Engineer: The target is a DUF4314 domain-containing protein from Bacillota: MNLNIERIKEKYPVGTRIKLKYMDDDYAVPSGTCGAVDFVDDEGQIHMLWDNGRTLALIDGLDDFEIIDIEKGIKI

The starting nanobody, numbered sequentially along its chain, is: QWQLVESGGGLVQAGGSLRLSCTASGFTGDIRIMAWYRQTAGNEREWVAFIIDDGLPFYAKSVKGRFTISRDNAKNTVYLQMNSLKPEDTAVYYCATKEPRPGTRSARRYWGQGTPVTVSS

Co-folded model of the target and the binder:
Amino acid sequence: MNLNIERIKEKYPVGTRIKLKYMDDDYAVPSGTCGAVDFVDDEGQIHMLWDNGRTLALIDGLDDFEIIDIEKGIKI
Amino acid sequence: QWQLVESGGGLVQAGGSLRLSCTASGFTGDIRIMAWYRQTAGNEREWVAFIIDDGLPFYAKSVKGRFTISRDNAKNTVYLQMNSLKPEDTAVYYCATKEPRPGTRSARRYWGQGTPVTVSS
């Protein structure tokens, strides 16, 4: 059985472009915000540099987001 | 005290160049990420570029090919070389970093004071 955190780290390398659809947090980053992955920590949280200056991390499986291709909209 | 201090802003003609610097002090550990943001009046801050500790740079589409980010880890300094400047690059430029808080999804966000850049036609 593969470690879930290792699969998250493989899926979201540094610089991956993300579009947020929904974040379930009292201080959520606004829906539609784009950003880049900084790193995935050993707890599986996806640390972000949001384009608007926010930094709240993503949780895969809880928050709703997608990988975007900056120029053509092709998901990987 | 954690501090970020920018310098290098000013007034420049369109097509010209400027080099911004940002030096971090008071940080006790290694700084993984250094970023530049910019802001015009009445708008949210806009990401420009970031660079991670191994020197790998990332750029916003609007500046790619014109701006170059680099860092000197020994001096805890990040640079933004801005070439082929346009009036639309006029903004206050902010240096930024973050410090993740263990066991939470939040991070401490650190900003510099900002350095104004004006590009005239």

Analyst: Every structure and binding outcome here is a computational prediction, not a measurement.

Engineer: The first trial swaps binder Arg105 to Gly in CDR3. The arginine contacts target Met23, Leu56 and Ile59, hydrogen-bonds to Gln45 and Ala57, and forms a salt bridge with Asp63. What happens?

Analyst: Predicted affinity falls, and the starting design remains the running best. No reliable pose emerges, probably because glycine supplies neither the charge nor the packing surface.

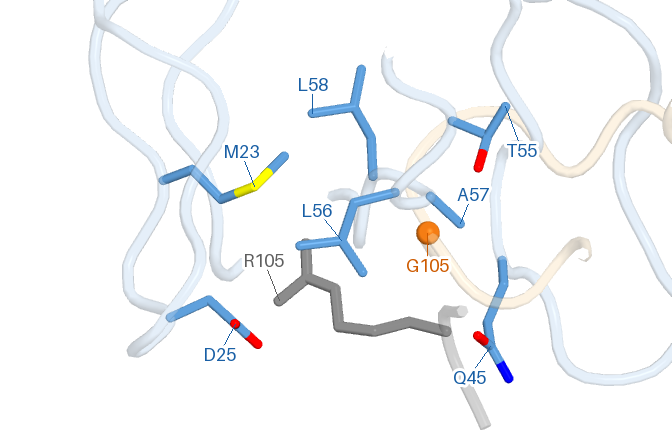
Arg105 (gray) to Gly (orange), laid onto the earlier pose, with target residues including Met23, Gln45 and Ala57 in blue. In every panel, a dashed line is a polar contact in that particular model; the description keeps to bonds found in a majority of the models.

Engineer: What about Phe58 to Asn in CDR2, where the ring rests on target Val14 and Gly15?

Analyst: It is predicted to be deleterious. The binder cannot be placed with confidence; a small polar amide likely suits this nonpolar patch poorly.

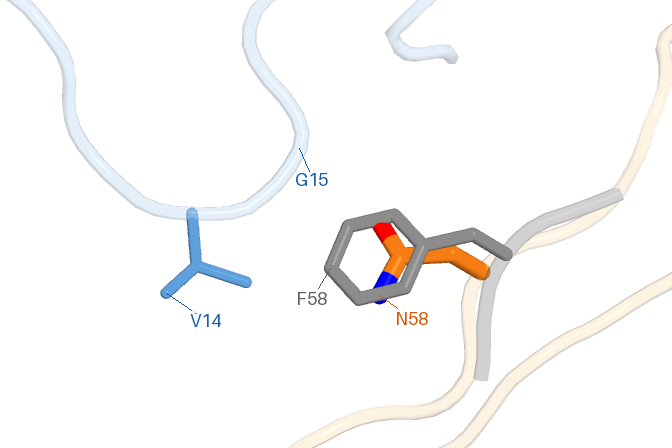
Phe58 to Asn, beside target Val14 and Gly15.

Engineer: And Ser106 to Tyr in CDR3? The serine only grazes target Leu56.

Analyst: Predicted affinity is much higher, making this the running best. Tyrosine lies against target Leu56 and Asp25 and hydrogen-bonds to the latter. Its ring plausibly covers surface that serine cannot reach.

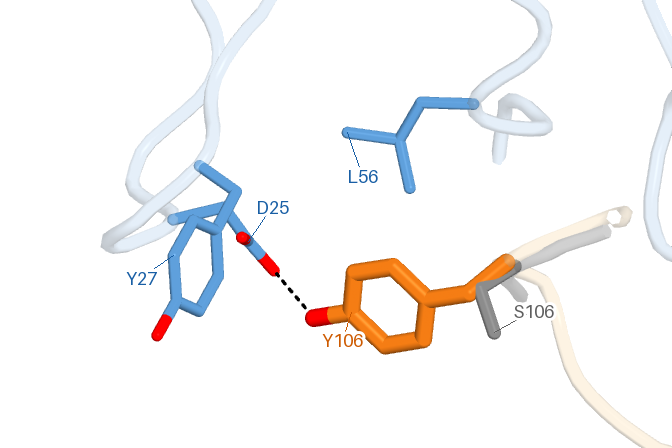
Ser106 to Tyr, with target Asp25, Tyr27 and Leu56.

Engineer: Thr104, in the same loop, brushes target Gln45 and His47. How does Thr104 to Gln fare?

Analyst: It is predicted to weaken binding. Glutamine only skims those residues and target Ala57. Binder Pro102 and Gly103 gain contacts while Arg105 loses packing against target Ala57, a mixed picture that gives no clear cause.

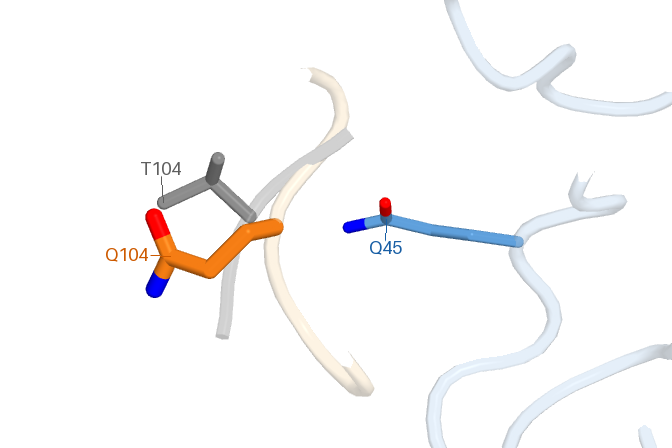
Thr104 to Gln, near target Gln45.

Engineer: What does Tyr106 to Asn do, replacing the ring that meets target Asp25 and Leu56?

Analyst: Predicted affinity falls sharply, with no dependable pose. Asparagine can still form hydrogen bonds, so the missing ring is the likelier problem.

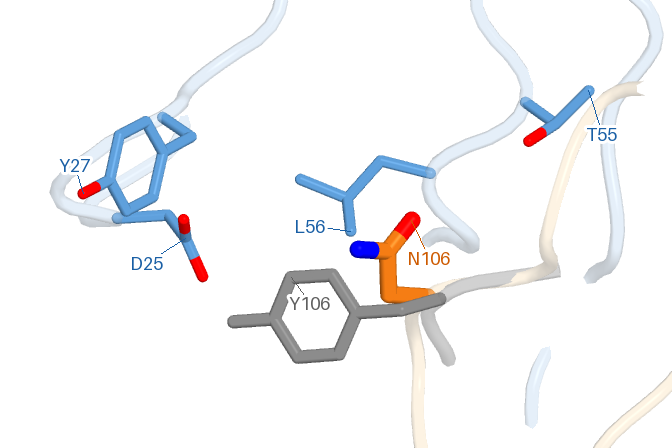
Tyr106 to Asn, with target Asp25, Tyr27, Thr55 and Leu56.

Engineer: Next is Ala107 to Tyr in CDR3. The alanine's backbone hydrogen-bonds to target Thr55.

Analyst: That is predicted to be strongly deleterious. The pose is uncertain, but a bulky ring may not fit where the loop runs so close to the target.

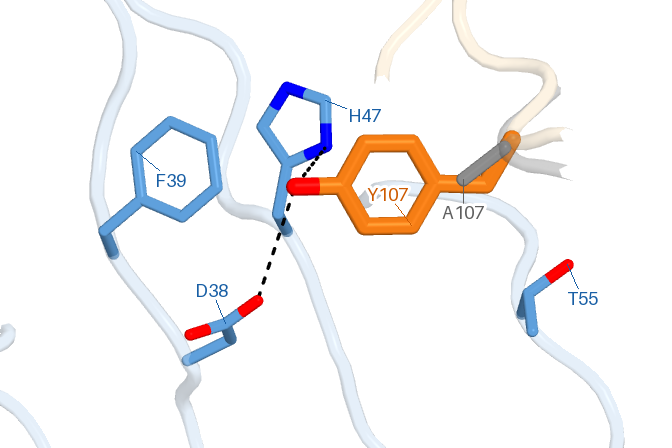
Ala107 to Tyr, among target Asp38, Phe39, His47 and Thr55.

Engineer: In CDR2, Pro57 sits against target Ile74. What about Pro57 to Ala?

Analyst: Predicted affinity rises, and the swap joins Tyr106 in the running best. The alanine forms a backbone-to-backbone hydrogen bond with target Ile74. Proline lacks an amide hydrogen and restricts the chain, so replacing it probably permits this pairing.

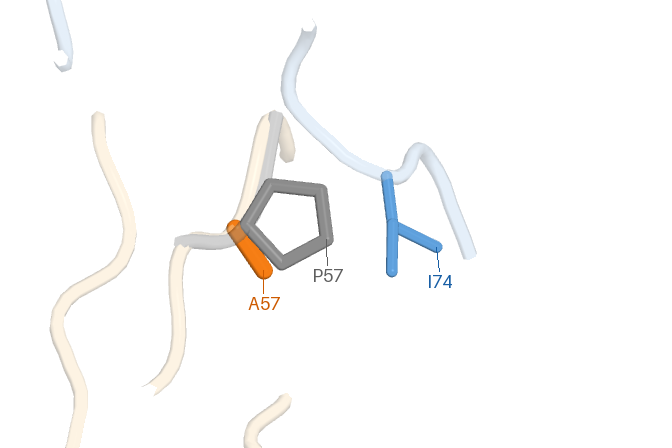
Pro57 to Ala, beside target Ile74.

Engineer: And Arg109 to Met in CDR3? The arginine hydrogen-bonds to the backbone of target Gly53 and leans on Thr55.

Analyst: This is predicted to strengthen binding and is carried forward too. Methionine gives up the hydrogen bond but nestles against target Leu49, Gly53 and Thr55, while binder Lys98 and Pro102 gain packing. A flexible nonpolar chain seems better matched to the surface around that leucine.

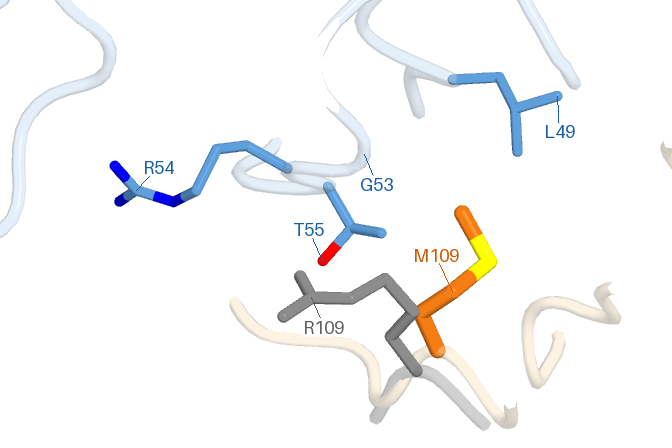
Arg109 to Met, with target Leu49, Gly53, Arg54 and Thr55.

Engineer: Tyr59 in CDR2 contacts target Ile74. How does Tyr59 to Ile compare?

Analyst: It is predicted to be neutral, so tyrosine stays. Isoleucine makes only glancing contact with target Glu71 and Ile74, suggesting that close packing here adds little.

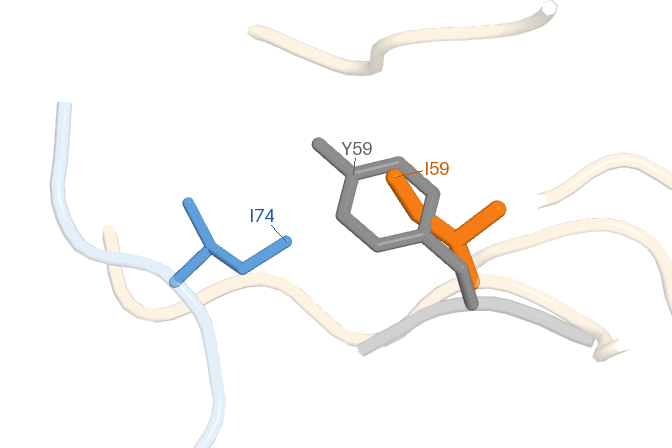
Tyr59 to Ile, near target Ile74.

Engineer: What about the binder's Leu56 to Val in CDR2? That leucine touches target Gly73 and Lys75.

Analyst: Predicted affinity is about the same, and the running best stands. Valine keeps the Gly73 contact and loses the one with Lys75, which appears dispensable.

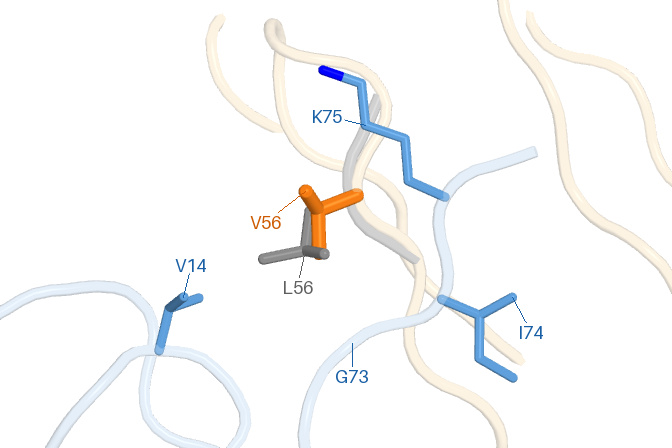
Binder Leu56 to Val, with target Val14, Gly73, Ile74 and Lys75.

Engineer: And Ile52 to Val, also in CDR2? In the running best, the isoleucine scarcely reaches target Val14.

Analyst: The swap is predicted to be neutral and is not kept. Valine makes the same faint contact, so the extra methyl group probably does little.

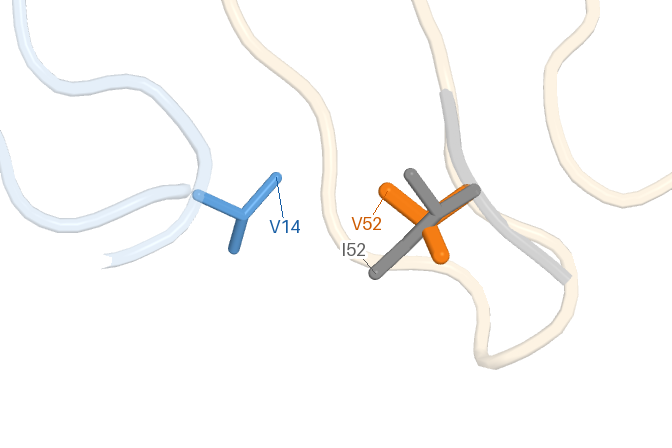
Ile52 to Val, near target Val14.

Engineer: Ala35 in CDR1 lightly touches target Leu49. What follows from Ala35 to Ile?

Analyst: Predicted affinity is far lower. Isoleucine presses against Leu49 and binder Trp47 gains contacts, but binder Ile33 loses packing and Tyr37 loses its hydrogen bond to the backbone of target Trp50. The added bulk seems to displace its neighbors.

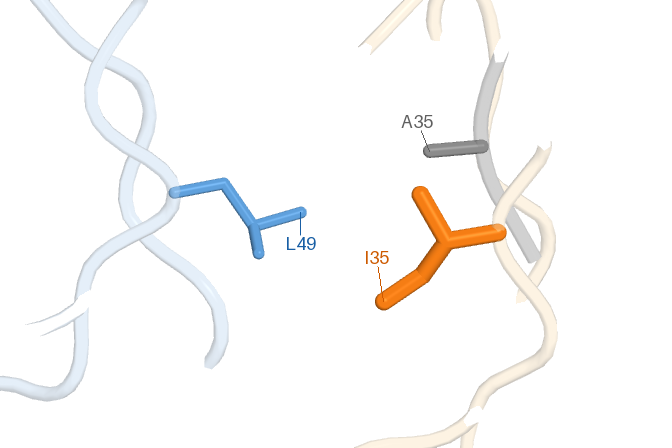
Ala35 to Ile, beside target Leu49.

Engineer: How about Phe58 to Leu? The ring now covers target Val14, Gly15 and Gly73.

Analyst: It is predicted to weaken binding greatly. Leucine meets target Ala36 and Leu49 instead, and the binder's framework residues Tyr37 and Trp47 lose contacts. Hydrophobicity alone is apparently insufficient, and the ring's shape may help seat the binder.

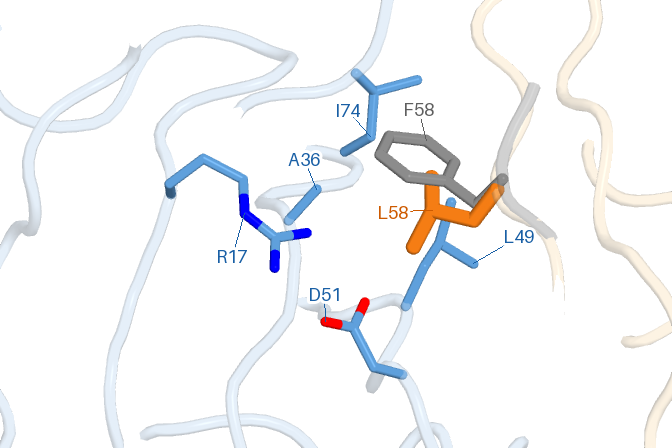
Phe58 to Leu, with the old binder laid onto the new pose, near target Arg17, Ala36, Leu49 and Asp51.

Engineer: Next comes Tyr106 to His. The tyrosine hydrogen-bonds to target Asp25 and rests on target Leu56.

Analyst: Predicted affinity is essentially unchanged, and tyrosine is retained. Histidine keeps the leucine contact without the hydrogen bond, which suggests that ring packing is what counts here.

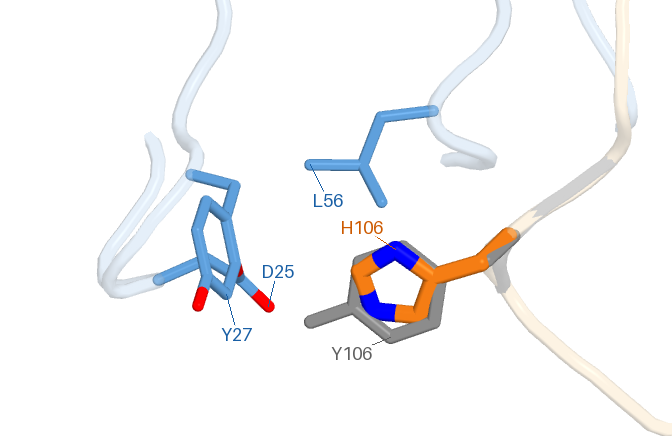
Tyr106 to His, with target Asp25, Tyr27 and Leu56.

Engineer: And Thr104 to Asn, where threonine just brushes target Gln45 and His47?

Analyst: That is predicted to be neutral, leaving the running best as it is. Asparagine touches both just as lightly, while contacts elsewhere come and go. Why it is tolerated when glutamine is not remains unclear.

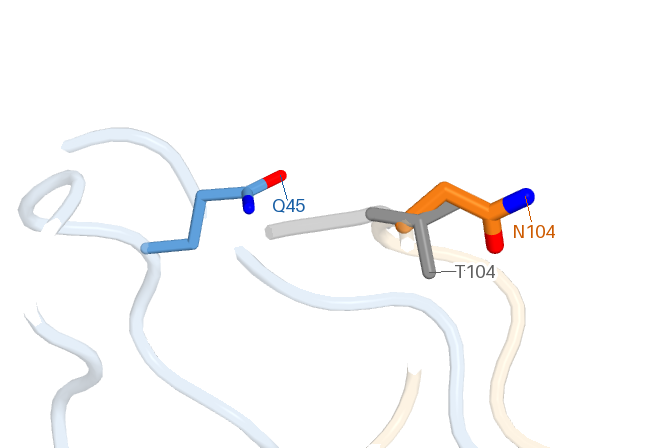
Thr104 to Asn, near target Gln45.

Engineer: What does Phe58 to Met do, in place of the ring on target Val14, Gly15 and Gly73?

Analyst: Predicted affinity falls steeply. The pose shifts, methionine lands on target Leu49 and Asp51, and binder Tyr37 loses its hydrogen bond. Together with asparagine and leucine, this points to a need for the aromatic ring.

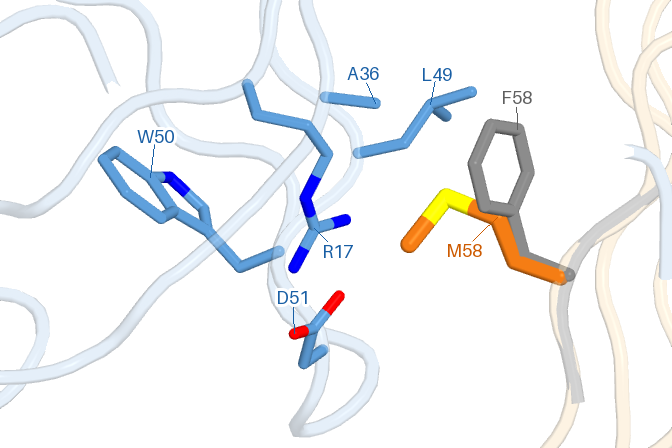
Phe58 to Met, with the old binder laid onto the new pose, near target Ala36, Leu49, Trp50 and Asp51.

Engineer: Arg101 in CDR3 grazes target Phe39 and His47. What about Arg101 to Thr?

Analyst: It is predicted to be neutral and is not carried forward. Threonine has no lasting contact with the target, so this side chain probably contributes little.

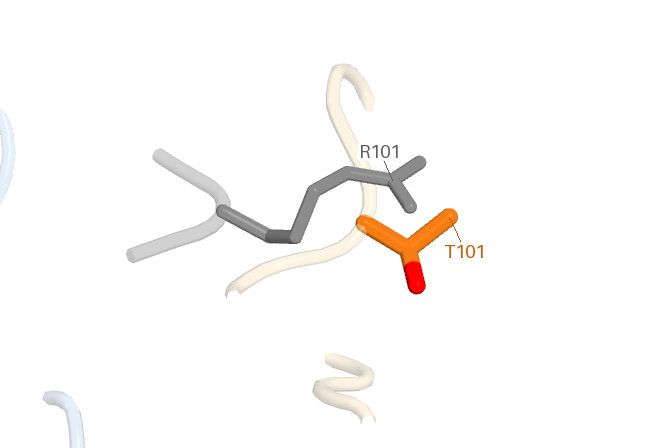
Arg101 to Thr, with the old binder laid onto the new pose and no target residue close enough to draw.

Engineer: Which variant ranks highest overall?

Analyst: The one combining Ser106 to Tyr, Pro57 to Ala and Arg109 to Met. Its predicted affinity is much higher than the starting design's, and its interface is modelled with confidence.

Its sequence is: QWQLVESGGGLVQAGGSLRLSCTASGFTGDIRIMAWYRQTAGNEREWVAFIIDDGLAFYAKSVKGRFTISRDNAKNTVYLQMNSLKPEDTAVYYCATKEPRPGTRYARMYWGQGTPVTVSS

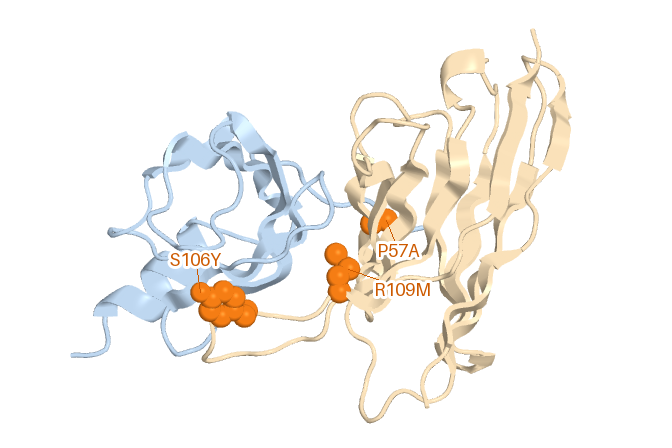
The final complex, with the target pale blue, the binder pale orange and the side chains that differ from the start as orange spheres.

Engineer: What does this target want from a binder?

Analyst: The predictions favor rings at two binder positions: Phe58 over target Val14 and Gly15, and tyrosine or histidine at 106 against target Leu56. They also favor Arg105 paired with target Asp63, nonpolar Met109 against target Leu49, and a backbone at binder position 57 that can hydrogen-bond to target Ile74.

In the modelled interface, binder Tyr37, Trp47 and Phe50 cover the region around target Leu49 and Asp51, while binder Arg32 and Lys98 form salt bridges with target Asp38, though no trial tests these directly. Binder positions 52, 56, 59 and 101 tolerate the swaps tried. The predictions argue against bulk at 35 or 107, glutamine at 104, glycine at 105, and giving up either ring.